Side-chain changes in a minibinder against an Enterobacterales transglutaminase-like domain-containing protein

Target sequence: MKNLINDVATEARALLNGILADCDTDDTTGTCLFASLLLARLAHSKGLLAVIRGGDGKADGGLFTIHGGYGHYWCEISINDELHIVDISADQFGFEGVIVKSINEAEGWPRYIPGNQDVVNAGVEELFNHGY

Starting binder sequence, 76 residues: MRDLLRAIREADAEVALLLLYVFLHFHSPSVRSLKRLYKAAKEMYKKTGDPNYKEMIEIIEAYVKAKGLEEEFYNN

In silico complex, binder last:
């Protein structure tokens, strides 16, 4: 079960790395919304339920470390009603490039606090409005 | 461009579309690169009928227009 989520996350990260290399970079800074959307689409193609979460690192959720909070996006992916936090761009904050955490094993850093979902959903919509 | 072209040809069309968005958002590709992506998206649309490839075609056309590249892009 966890192997499927890890496989999807690893595949999504590999795709992200490939496209960033096409852009002559290995830096995931500024990609977290794209990364989360990519991860969610790949998870859906494998029959997994995925929801994009995010926060501003202040009063409205985010990614938290011992040094403070950061604006960030990630996914919640469920298998058999078990929720997992999945993040393929936390290396910009000094963590591993693929994080898979069961919601029930949320001890340690980083910590993920979902913010207002309407704000997150608006950010996803806005991403497509900056196109061409 | 190697990984994006592979994705257009081999990955799920929705995934490939998102990767195209990332590429155009974070990179300033040459007209030559845009022509290669355009050709690949057209070939896959012809092959599959999947509307995601039609959207890729339209996004590339919109990008070309937005950047003022029409003369070089559409010139053989």
């Amino acid at each position: 079960m966890k192997n499927l989520i890890n496989d999807v996350a690893t595949e999504a990260r590999a795709l992200l790395n490939g496209i960033l290399a096409d852009c002559d970079t290995d830096d995931t800074t500024g990609t977290c919304l794209f990364a989360s959307l990519l991860l969610a689409r790949l998870a859906h193609s494998k029959g997994l339920l995925a929801v994009i979460r995010g926060g501003d690192g202040k009063a409205d959720g985010g990614l938290f470390t011992i040094h403070g909070g950061y604006g960030h996006y990630w996914c919640e992916i469920s298998i058999n009603d078990e929720l997992h936090i999945v993040d393929i761009s936390a290396d910009q904050f000094g963590f591993e490039g693929v994080i898979v955490k069961s919601i029930n094993e949320a001890e340690g850093w980083p910590r993920y606090i979902p913010g207002n979902q309407d704000v997150v959903n608006a950010g996803v919509e806005e991403l497509f409005n900056h196109g061409y | 461009m190697r990984d994006l072209l592979r994705a257009i040809r081999e990955a799920d069309a929705e995934v490939a579309l998102l990767l195209l968005y990332v590429f155009l958002h974070f990179h300033s590709p040459s007209v030559r690169s845009l022509k290669r992506l355009y050709k690949a998206a057209k070939e896959m649309y012809k092959k599959t009928g999947d509307p995601n490839y039609k959207e890729m075609i339209e996004i590339i056309e919109a990008y070309v227009k937005a950047k003022g590249l029409e003369e070089e892009f559409y010139n053989n």

The site on this transglutaminase-like protein is mostly helical. Target L15, I19, F34, L37, L38 and F128 form a nonpolar surface, accompanied by acidic D22, basic R41 and the loop residue Y132. The binder lays helix 2 across this surface, meets target D22 with its N-terminus and the start of helix 1, and reaches target Y132 with helix 4.

All structures and binding effects described here come from computation, not experiment. Each trial is compared with the baseline, the best design up to that point.

Trial 1. D3F replaces a helix 1 aspartate that lies against target G18 and makes a backbone hydrogen bond to target D22, with the two negative charges close together. The change is predicted to be very helpful and enters the baseline. Binder F3 keeps those contacts and adds target L15 and I19, while binder L18 gains target L38. Relief of repulsion and added nonpolar packing probably both contribute.

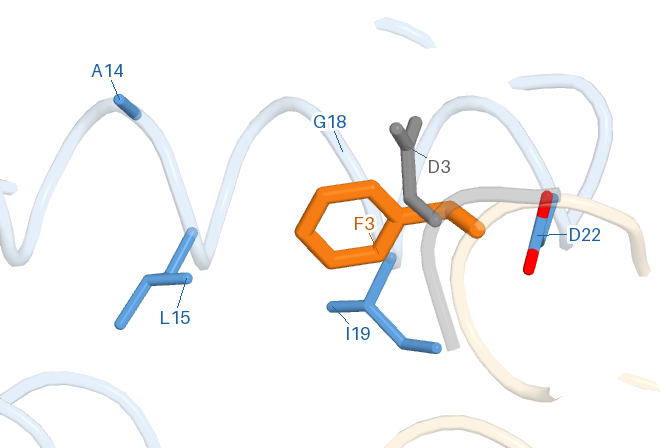
D3F, with the old side chain in gray, the new one in orange, and target L15, G18, I19 and D22 in blue. Throughout, dashed lines are the polar contacts of just the one model drawn; the text goes by what most predictions agree on, which may be fewer bonds.

Trial 2. L24W enlarges a helix 2 leucine that rests on target Y132. It is predicted to be harmful and is dropped. The tryptophan finds no new partner, and binder F26 shifts from target G30 and F34 toward L20 and C23. The bulky ring may disturb the seating of the helix.

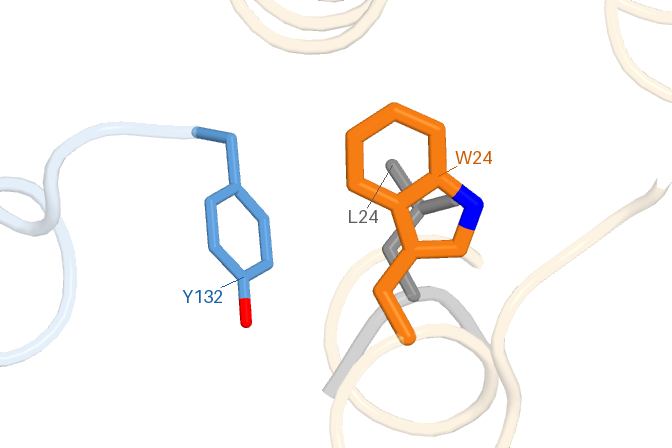
L24W beside target Y132.

Trial 3. F26M puts a flexible chain in place of the helix 2 ring that contacts target G30, T31 and F34. The change is predicted to be harmless but brings no gain, so F26 stays. Methionine retains target T31 and reaches L20 and C23, which may compensate for the packing it gives up.

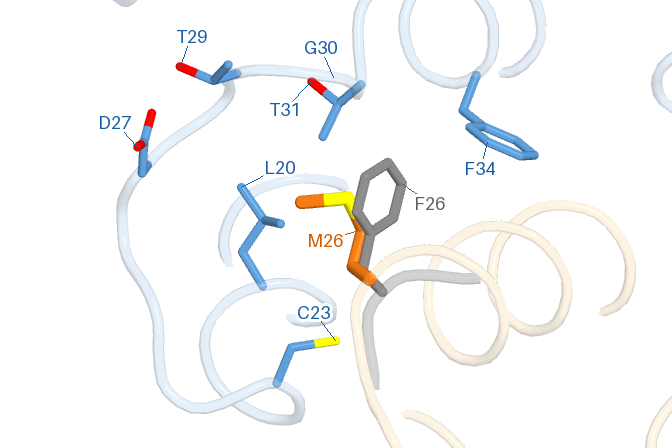
F26M among target L20, C23, G30, T31 and F34.

Trial 4. F3L substitutes leucine for the ring that covers target L15, G18 and I19. This is predicted to be very harmful, and the baseline stands. The backbone hydrogen bond to target D22 survives, but binder L3 and L19 both lack the former contact with target L15. Nonpolar character alone seems insufficient here without the reach and shape of the ring.

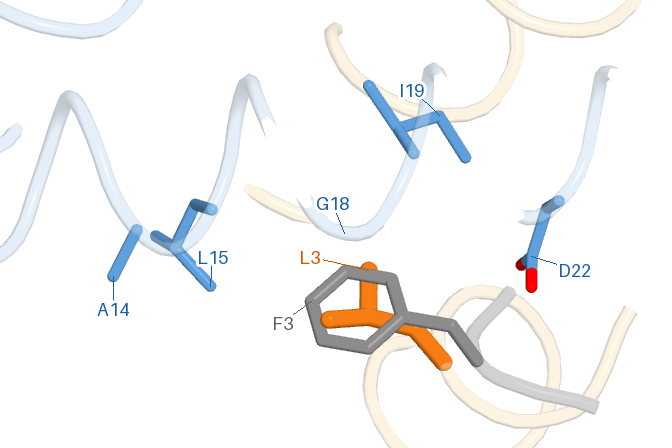
F3L with target L15, G18, I19 and D22.

Trial 5. V22L lengthens a helix 2 valine that sits against target I19 and F34. The predicted effect is neutral, and the change is not kept. Leucine touches the same residues, suggesting that the extra carbon fits but adds little.

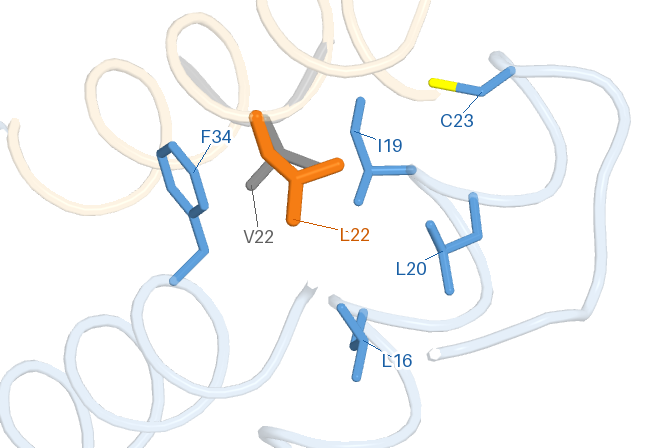
V22L near target I19 and F34.

Trial 6. Y21I and F26Y alter helix 2 together, where binder Y21 touches target F34 and F128, and binder F26 touches target G30, T31 and F34. The pair is predicted to be harmful and is set aside. I21 keeps the tyrosine's partners, while Y26 stays on target T31 and F34 and hydrogen bonds to the G30 backbone. Burying a hydroxyl could cost more than that bond returns, but this trial cannot separate the changes.

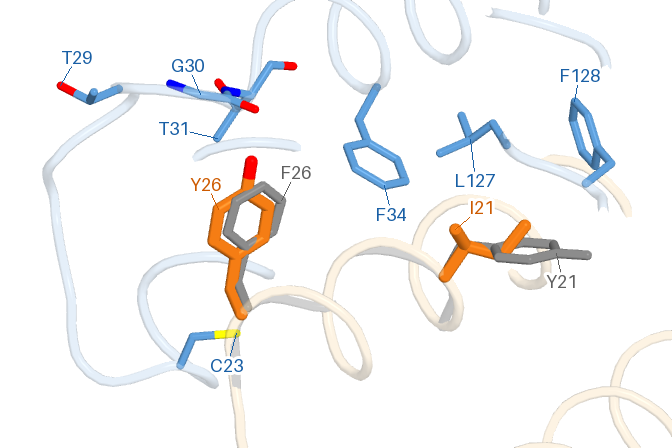
Y21I and F26Y with target G30, T31, F34 and F128.

Trial 7. Y63I removes a helix 4 ring that lies against target Y132. Predicted to be harmful, it is not carried forward. Isoleucine still touches Y132, perhaps less effectively than a flat ring does. Binder F26 also moves as in trial 2, although similar contacts were tolerated with methionine in trial 3.

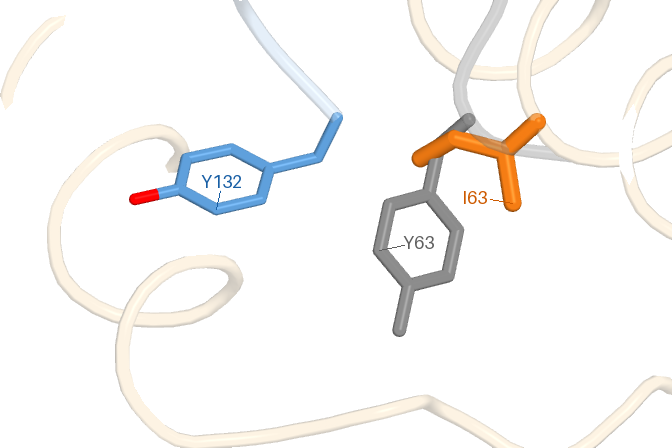
Y63I beside target Y132.

Trial 8. E14R and H25W are combined in helix 2. In the baseline, binder E14 forms a salt bridge with target R41, and binder H25 touches target F34. Together the changes are predicted to be very harmful, and neither is kept. R14 makes a backbone hydrogen bond to R41, but the salt bridges from binder positions 12 and 14 both vanish. W25 adds target L127 and Y132. Repulsion near R41 and crowding by tryptophan are both plausible causes.

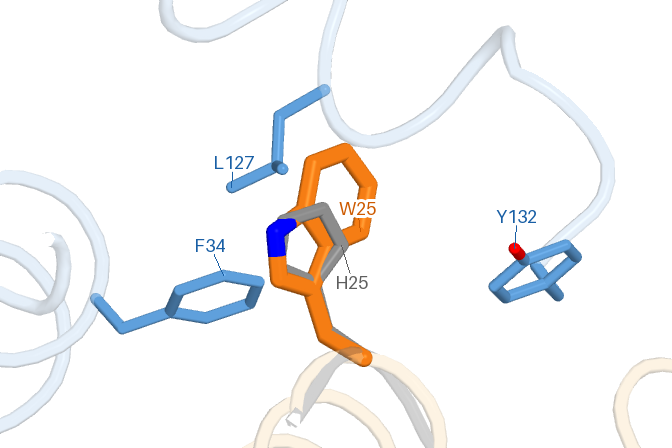
H25W with target F34, L127 and Y132.

Trial 9. M1I changes the binder's first residue, which makes a backbone hydrogen bond to target D22. Isoleucine is predicted to be harmful, so methionine remains. I1 only grazes D22, possibly because branching near the backbone turns the terminus away from its bonding position.

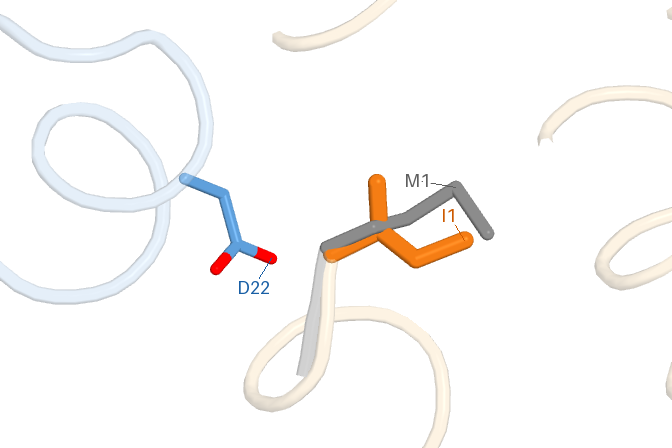
M1I next to target D22.

Trial 10. F3N places a small amide where the ring contacts target L15, G18 and I19. The change is predicted to be harmful and is rejected. Asparagine adds hydrogen bonds to target D22 and the G18 backbone but leaves L15 and I19, and binder L18 loses target L38. These bonds may partly offset the missing packing, which would explain a milder penalty than leucine's.

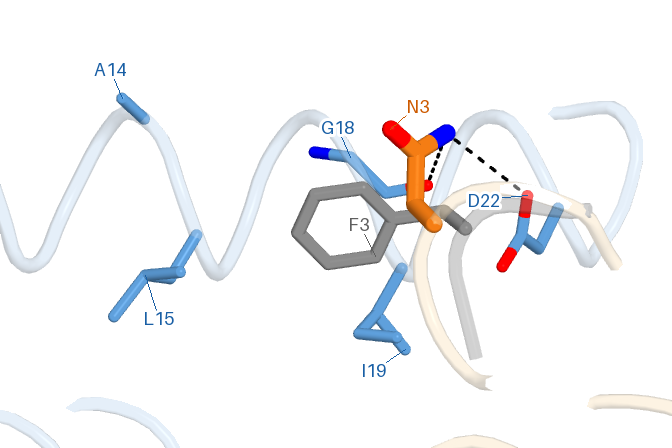
F3N facing target L15, G18, I19 and D22.

Trial 11. Y63L exchanges the helix 4 tyrosine on target Y132 for leucine. The predicted effect is harmful, and Y63 stays. Leucine keeps the same partner, so the contacts alone do not explain the loss. Taken with trial 7, it suggests a preference for tyrosine's larger, aromatic side chain.

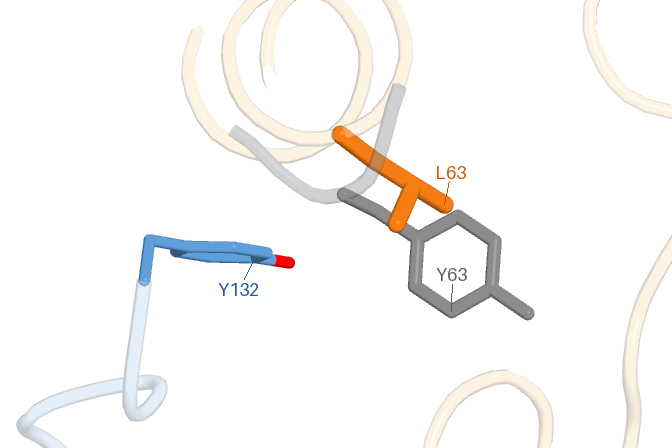
Y63L beside target Y132.

Trial 12. L4K introduces a charge at a helix 1 leucine that touches target I19 and makes a backbone hydrogen bond to target D22. It is predicted to be very harmful and is discarded. The variant cannot be placed reliably on the target, so its contacts are unknown. A charged group is probably a poor match for nonpolar I19, even with D22 nearby.

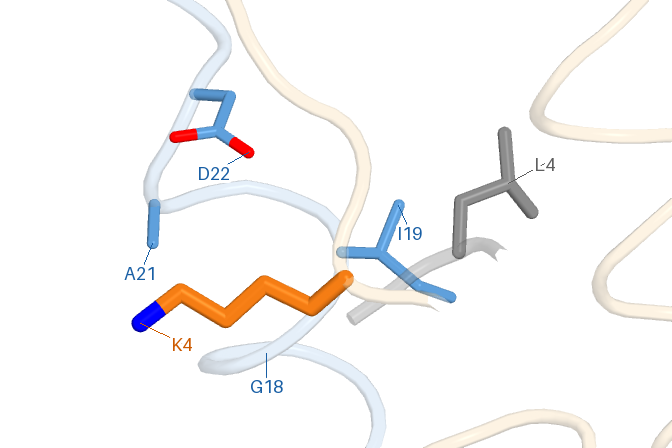
L4K with target G18, I19, A21 and D22.

Trial 13. E14A and L18D move a negative charge along helix 2. Binder E14 pairs with target R41, and binder L18 lies against target L37, L38 and F128. The combination is predicted to be very harmful, leaving the baseline unchanged. A14 still touches R41 and D18 forms a salt bridge with it, but the leucine's nonpolar contacts and the bridge from binder D12 disappear. The lost packing is a likely cause, though neither change is tested alone.

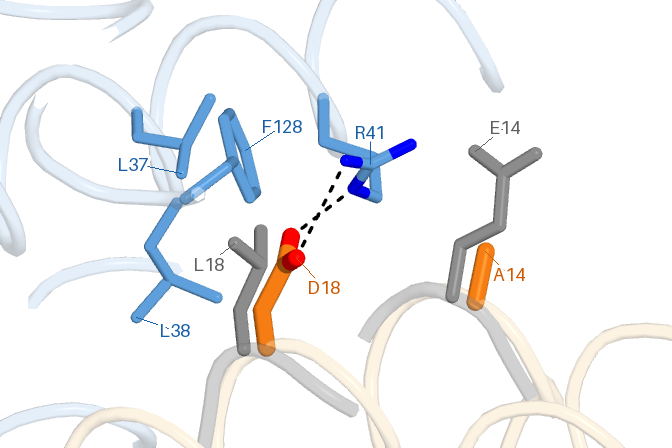
E14A and L18D with target L37, L38, R41 and F128.

Trial 14. V22T and I59D make two positions polar. Binder V22 contacts target I19 and F34, while binder I59, in helix 4, only brushes target Y132 in the baseline. The pair is predicted to be helpful, and both changes are carried forward. T22 keeps the valine's partners, D59 remains at the fringe of Y132, and binder K67 now meets that ring. These contacts reveal neither a clear cause nor which change is responsible.

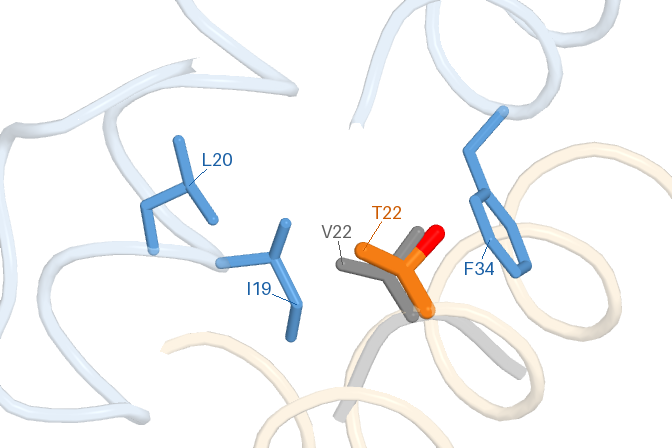
V22T near target I19, L20 and F34.

Trial 15. Y21I is now made alone, replacing the ring that touches target F34 and F128. It is predicted to be helpful and joins the baseline. Isoleucine retains both partners. Binder H25 gains a hydrogen bond to the target G131 backbone, and binder D59 settles against target Y132 and hydrogen bonds to it as binder K67 draws away. The smaller side chain may let this target loop sit closer. The loss in trial 6 could therefore reflect F26Y, or the absence of T22 and D59.

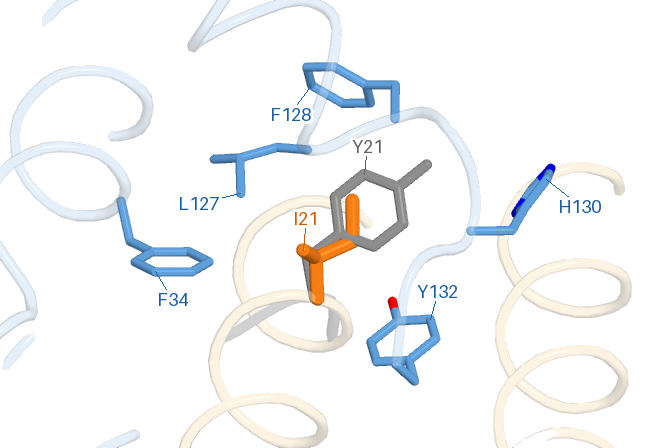
Y21I with target F34, L127, F128, H130 and Y132.

Trial 16. K67Q removes the charge from a helix 4 lysine that now scarcely reaches target Y132. The change is predicted to be harmless, with no advantage, and is not adopted. Glutamine is just as peripheral, which probably explains the lack of effect.

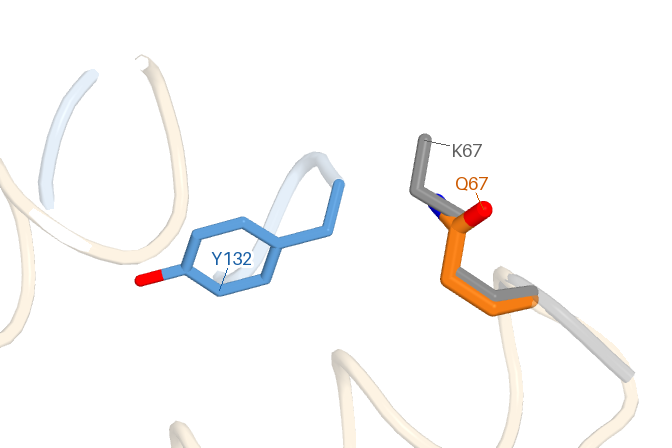
K67Q near target Y132.

Trial 17. E14Y replaces the glutamate that lies against target R41 and forms a salt bridge with it. The exchange is predicted to be neutral, so E14 remains. Tyrosine gives up the bridge but touches target R41 and F128, and the added packing may balance the lost charge pair.

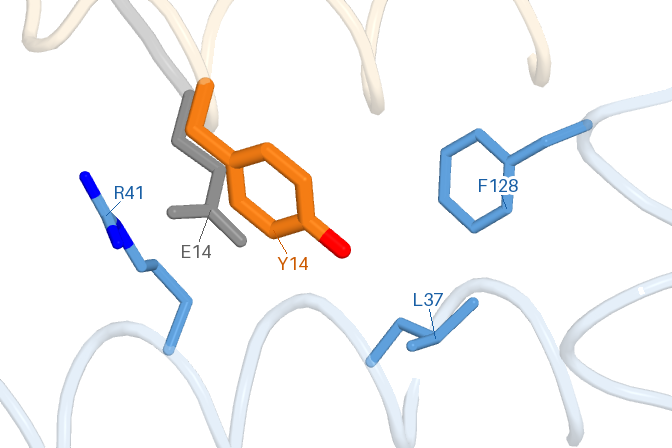
E14Y with target L37, R41 and F128.

The best design overall is the baseline set in trial 15, carrying D3F, Y21I, V22T and I59D. It is predicted to be far better than the starting binder, and its interface is modelled with confidence.

Final binder sequence: MRFLLRAIREADAEVALLLLITFLHFHSPSVRSLKRLYKAAKEMYKKTGDPNYKEMIEDIEAYVKAKGLEEEFYNN

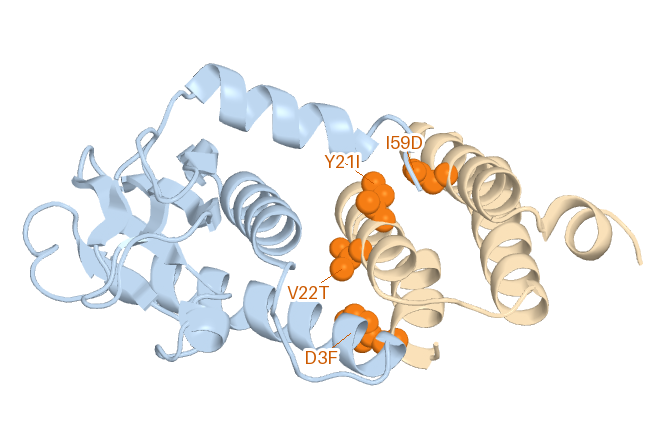
The final complex, with the target in pale blue, the binder in pale orange, and side chains that differ from the start as orange spheres.

The predictions favor a nonpolar core with polar contacts around it. At the binder's N-terminus, they favor phenylalanine at position 3 to cover target L15 and I19, leucine at 4, methionine over isoleucine at 1, and backbone hydrogen bonds to target D22. In helix 2, binder L18, L19, F23 and F26 supply packing, although L19 and F23 are never varied. Position 26 also accepts methionine, and position 22 accommodates valine, leucine or, alongside D59, threonine. With T22 and D59 present, isoleucine is preferred to tyrosine at 21. Around this core, binder D12 and E14 pair with target R41, though tyrosine serves about as well at 14. Binder D59 hydrogen bonds to target H130 and Y132, and binder Y63 rests against Y132.

The predictions disfavor aspartate, leucine or asparagine at binder position 3, lysine at 4, tryptophan at 24, and isoleucine or leucine at 63. They also disfavor the pairs E14R with H25W, E14A with L18D and, on the earlier baseline, Y21I with F26Y. In these variants, a new hydrogen bond or salt bridge does not make up for lost nonpolar packing.